The target is a 2Fe-2S ferredoxin-type domain-containing protein from Actinomycetes.

Target sequence: MVFEHADAEADAPGDVPLLIVAEEAGVAAPSGCRMGICHACLTPLRSGQVTDLRSGEVHGEPGELIQTCVSAAAGPLSLDL

Starting minibinder sequence: SIRAMIEMWINATRSMREHIRRMRGERDARRLIFKAFRDNLIDFFDDLPDDDDFTTAKTTITTIMDAVIDDGDADEMADALQAVIDIMQNLVQ

Every structure and binding outcome here is predicted from a model of the interface, not measured.

## Design 1: M8->I

Problem: What does M8->I do in the binder's first helix?

Solution: It comes out behind in the prediction, and the starting design remains the incumbent. Binder M8 rests against target C33, whereas the variant cannot be placed reliably on the target. Isoleucine is also hydrophobic, but its shorter, branched shape may lack methionine's flexible reach.

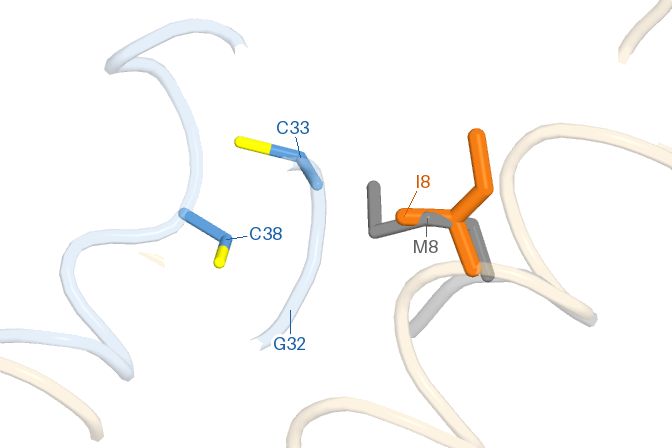
M8->I beside target G32, C33 and C38, with the old side chain gray, the new one orange and target residues blue. These views use one predicted model apiece and draw its polar contacts as dashes; the text goes by what most predictions agree on, which may be fewer bonds.

## Design 2: L32->I/F37->K

Problem: How does L32->I/F37->K fare in the second helix?

Solution: The pair underperforms in silico. In the incumbent, L32 grazes target L65 and F37 covers target A40; the variant's placement is uncertain. A charged lysine plausibly suits that nonpolar spot poorly, although the isoleucine could also contribute.

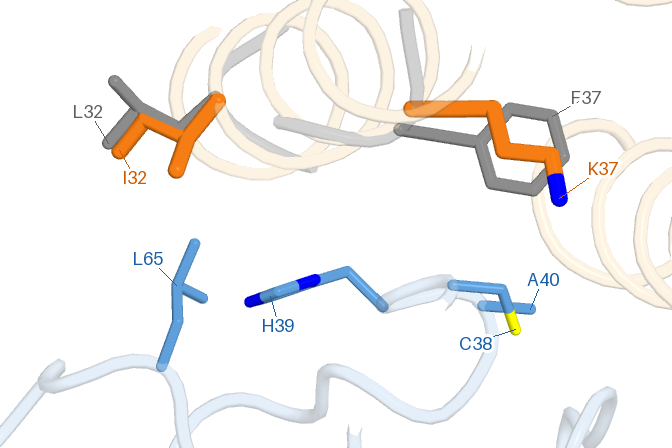
L32->I/F37->K laid onto the earlier design's pose, with target H39, A40 and L65.

## Design 3: E26->L/A29->L

Problem: What follows from E26->L/A29->L, in the loop after the first helix and early in the second?

Solution: The substitutions are predicted to be deleterious. Binder E26 hydrogen-bonds to target H5 but lies near the like-charged target D80, while binder A29 brushes target P44. Leucine would remove both the repulsion and the hydrogen bond, and add bulk at 29. With no dependable model of the complex, the cause stays open.

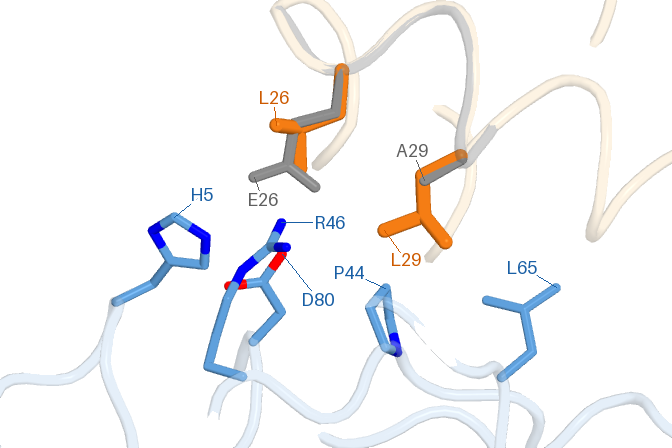
E26->L/A29->L laid onto the earlier design's pose, with target H5, P44 and D80.

## Design 4: W9->Y/H19->L

Problem: Where does W9->Y/H19->L, both in the first helix, leave the binder?

Solution: It falls behind in the prediction. The incumbent's W9 leans on target C38, and its H19 meets target P30 and hydrogen-bonds to the backbone of target L42. Tyrosine stays aromatic, whereas leucine gives up both ring and polarity. The variant finds no convincing position, and this pair alone cannot show which change matters.

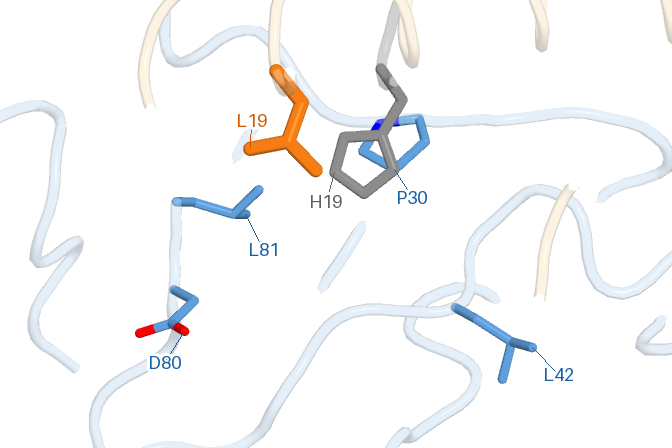
H19->L with target P30, L42 and L81.

## Design 5: I20->M

Problem: What is the effect of I20->M in the first helix?

Solution: It is predicted to be neutral, so the incumbent stays. Neither side chain makes lasting contact with the target. The hydrogen bond from binder H19 to the backbone of target L42 disappears, which suggests that this bond is dispensable.

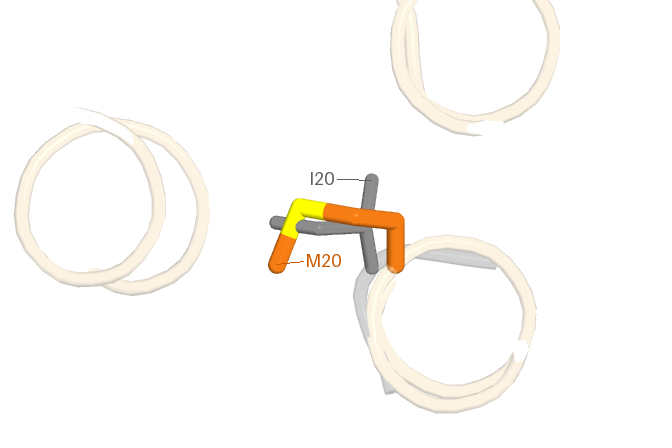
I20->M, with no target residue close enough to be drawn.

## Design 6: I33->V/N40->L

Problem: How does the second helix respond to I33->V/N40->L?

Solution: This design underperforms in silico. Binder I33 nestles against target L42 and L65, and binder N40 touches and hydrogen-bonds to target H39. Valine shortens a hydrophobic side chain and leucine removes a polar amide. Either might explain why the variant has no trustworthy modeled position.

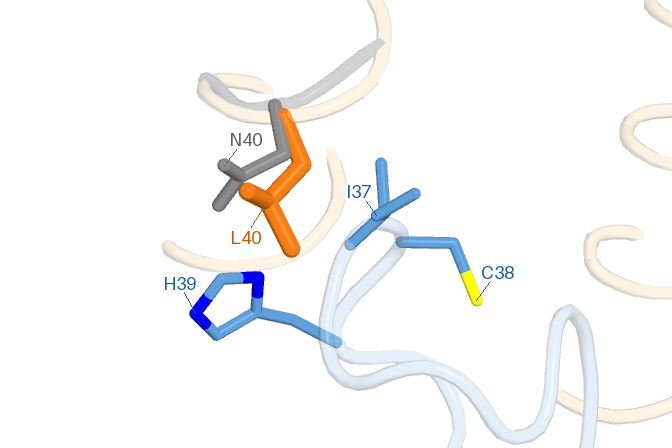
N40->L laid onto the earlier design's pose, with target I37, C38 and H39.

## Design 7: E26->Y/N40->D

Problem: What happens with E26->Y/N40->D, in the loop and second helix?

Solution: The prediction puts it behind the incumbent. The original residues hydrogen-bond to target H5 and H39 respectively, but the new contacts cannot be read reliably. Tyrosine brings a bulky ring, while aspartate trades the amide's hydrogen-bond donor for a negative charge. Their effects cannot be separated.

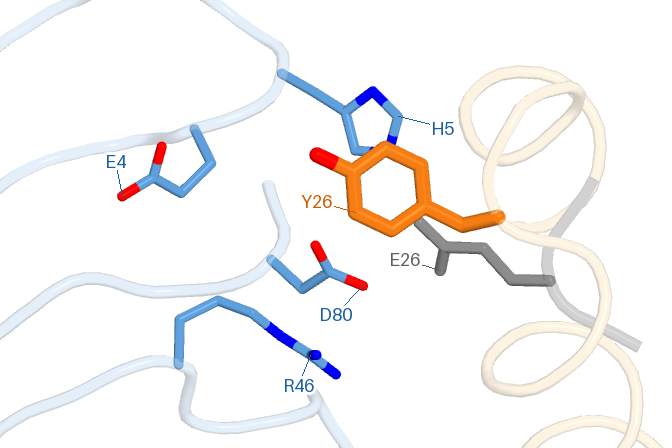
E26->Y with target H5, R46 and D80.

## Design 8: M8->S/A29->E

Problem: How does M8->S/A29->E compare, with a substitution in each of the first two helices?

Solution: It is predicted to be deleterious, and its placement is unresolved. Serine probably cannot reproduce binder M8's contact with target C33. Glutamate replaces an alanine that skims target P44, and could bring negative charge near target D80. Either may contribute.

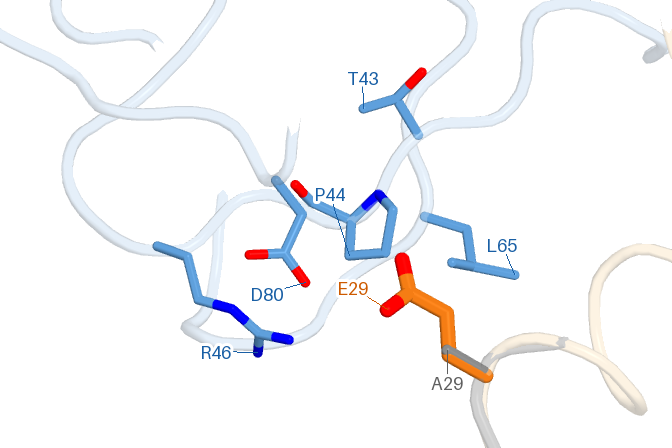
A29->E laid onto the earlier design's pose, with target P44, R46 and D80.

## Design 9: W9->Y/A29->S

Problem: What does W9->Y/A29->S do across the same two helices?

Solution: It comes out far ahead in the prediction and becomes the incumbent. Y9 keeps tryptophan's contact with target C38. Where A29 only brushed target P44, S29 hydrogen-bonds to target R46 and D80. A small hydroxyl seems well matched to these charged partners, though neither substitution is tested alone.

Elsewhere, binder E26 settles against target H5, and binder N40 gains a hydrogen bond to the backbone of target I37. Binder H19 loses its bond to target L42, and binder I33 leaves target L42 and L65. Tyrosine's presence here also hints that H19->L was the liability in design 4.

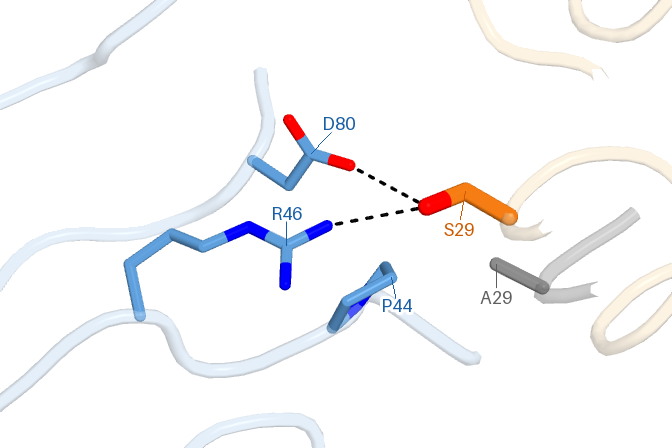
A29->S with target P44, R46 and D80.

## Design 10: A12->V/N40->H

Problem: On this new background, what comes of A12->V/N40->H?

Solution: The pair underperforms badly in silico. The incumbent's A12 sits against target C38, while its N40 touches target C38 and H39 and bonds to the I37 backbone. Both replacements are bulkier and might crowd this patch, but the modeled complex is too uncertain to show it.

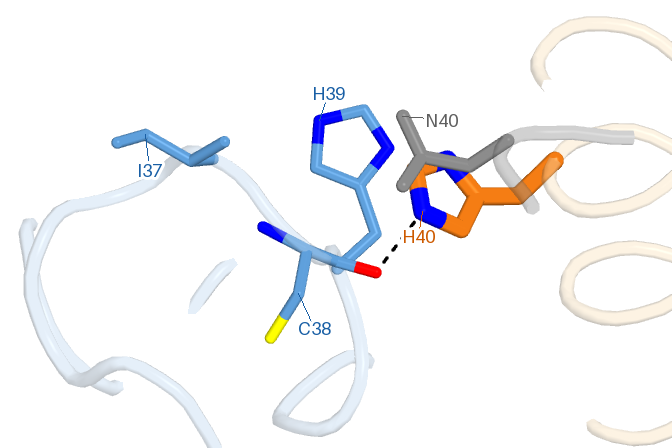
N40->H with target I37, C38 and H39.

## Design 11: N11->L/S15->R

Problem: How does N11->L/S15->R fare in the first helix?

Solution: It lands far behind in the prediction, with no reliable placement. Binder N11 has only glancing contact with target S31, whereas binder S15 hydrogen-bonds to that residue's backbone. Arginine may be too long for such a close approach, though leucine's part is unknown.

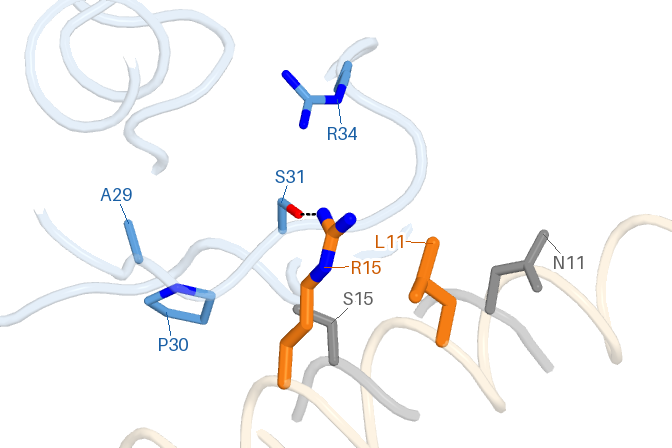
N11->L/S15->R with target P30, S31 and R34.

## Design 12: S15->K/R22->Y

Problem: What about S15->K/R22->Y, along the same helix?

Solution: It is predicted to be strongly deleterious. The variant, whose position is again unclear, replaces the serine bonded to target S31 and the arginine lying against target A28. Both designs with a long, positive residue at 15 suffer, suggesting a need for compactness, but each carries another substitution.

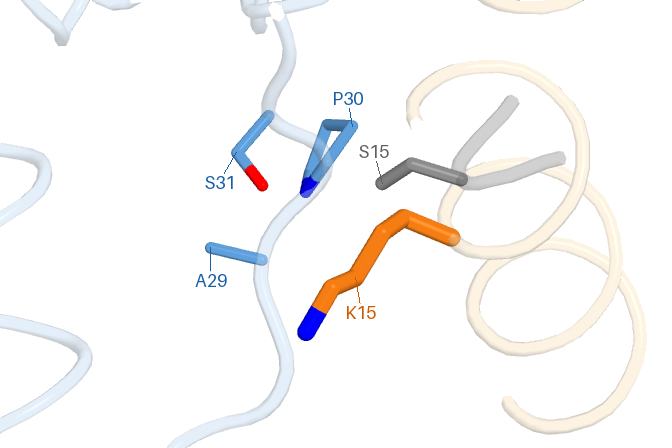
S15->K with target A29, P30 and S31.

## Design 13: E26->R

Problem: What does E26->R do in the binder's loop?

Solution: It outperforms the incumbent by a wide margin in silico and takes its place. Glutamate lay against target H5 with its negative charge near target D80. Arginine keeps the H5 contact, adds a hydrogen bond to it and forms a salt bridge with D80. Turning repulsion into attraction is the likely explanation.

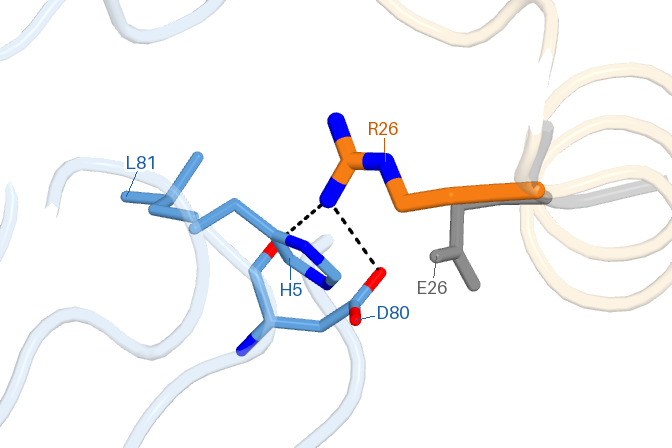
E26->R with target H5, D80 and L81.

## Design 14: R26->K

Problem: How does R26->K compare at that loop position?

Solution: Lysine comes out far behind in the prediction, so arginine stays. K26 still touches and hydrogen-bonds to target H5, but the salt bridge with target D80 is gone. Positive charge alone appears insufficient: arginine's longer reach and broad guanidinium group probably let it engage both partners.

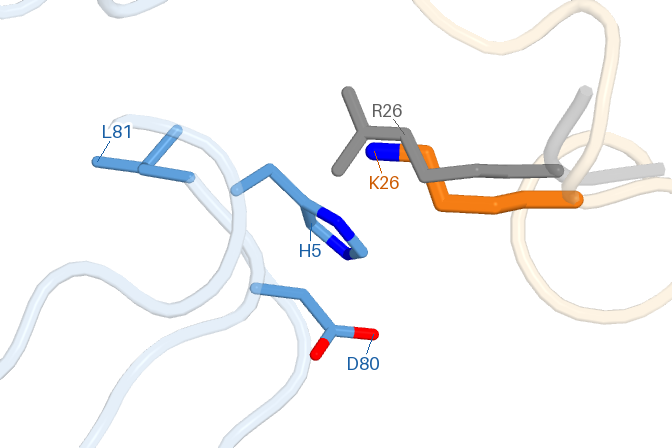
R26->K with target H5, D80 and L81.

## Design 15: Y9->F/N40->Q

Problem: What results from Y9->F/N40->Q in the first and second helices?

Solution: The pair is predicted to be neutral and is not carried forward. F9 meets target C38 as tyrosine does, suggesting that the hydroxyl is unnecessary. Q40 preserves asparagine's contacts with target C38, H39 and the I37 backbone. It adds a hydrogen bond to H39, with no net predicted gain.

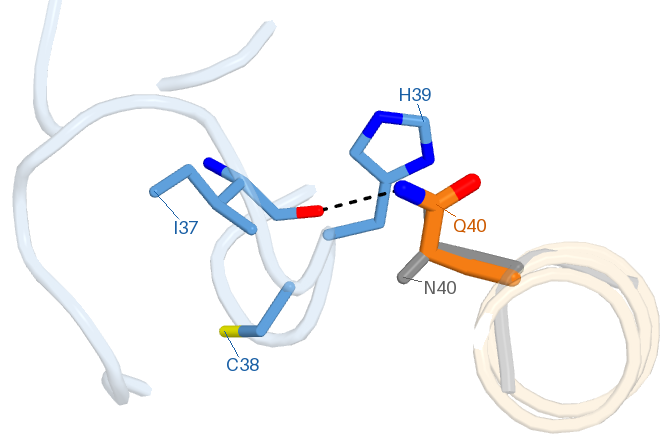
N40->Q with target I37, C38 and H39.

## Design 16: M16->V/D51->S

Problem: What is the effect of M16->V/D51->S, in the first helix and a later loop?

Solution: It is predicted to be beneficial and becomes the incumbent. V16 rests on target A40 as methionine did, and neither residue at binder position 51 keeps contact with the target. The contacts do not explain the gain, and neither substitution can be credited alone.

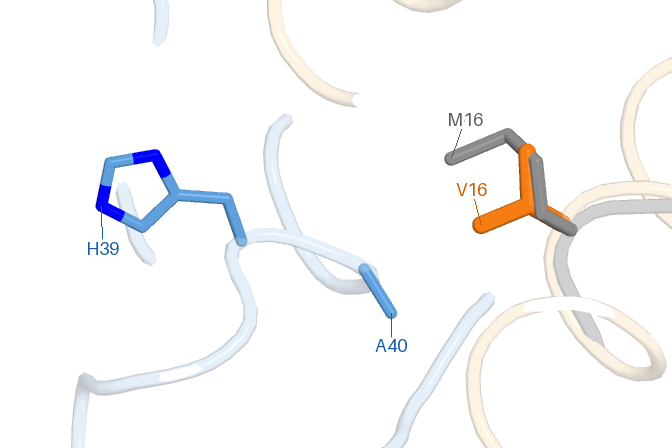
M16->V with target H39 and A40.

## Design 17: A12->E/R26->H

Problem: How does A12->E/R26->H fare in the first helix and the following loop?

Solution: It underperforms severely in silico, and the model cannot settle on a binding position. Glutamate puts bulk and charge where alanine fits against target C38. Histidine, short and mostly uncharged, is unlikely to reproduce arginine's links to both target H5 and D80. Either change could account for the decline.

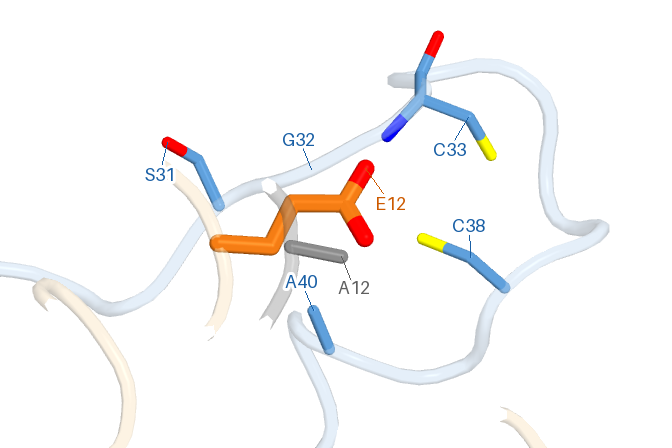
A12->E with target S31, C33 and C38.

## What the predictions favor

The best design carries W9->Y/M16->V/E26->R/A29->S/D51->S. It comes out far ahead of the start in the prediction, with a confidently modeled interface.

Final sequence: SIRAMIEMYINATRSVREHIRRMRGRRDSRRLIFKAFRDNLIDFFDDLPDSDDFTTAKTTITTIMDAVIDDGDADEMADALQAVIDIMQNLVQ

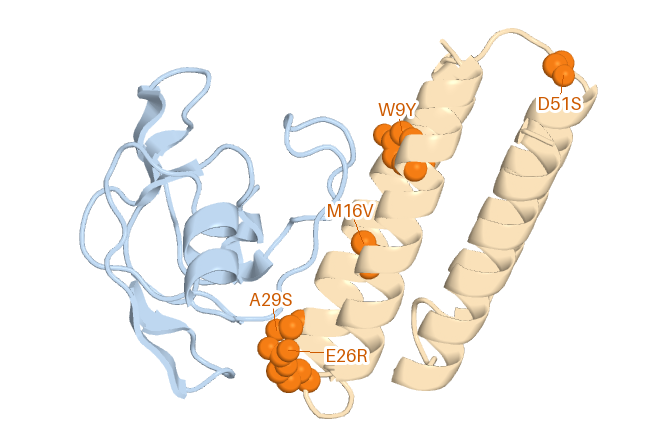
The final complex, with the target pale blue, the binder pale orange and side chains that differ from the start as orange spheres.

The clearest predicted preference is for arginine at binder position 26, engaging target H5 and D80. Nearby, the predictions favor a small hydrogen-bonding residue, serine, at 29 for target R46 and D80, though that gain comes together with W9->Y.

Around target C33 and C38, they favor flexible methionine at binder position 8, tyrosine or phenylalanine at 9 and little bulk at 12. Serine at 15 and an amide, asparagine or glutamine, at 40 supply hydrogen bonds to the target backbone at S31 and I37. Binder V16 and F37 provide nonpolar cover for target A40. Completing the modeled interface, binder H19, R22, L32 and I33 rest against target P30, A28, L65 and P44 respectively.

The predictions argue directly against isoleucine at binder position 8 and glutamate or lysine at 26. Paired substitutions suggest, less firmly, avoiding larger side chains at 12, 15 and 29, leucine at 19, charge at 37 and the loss of the amide at 40.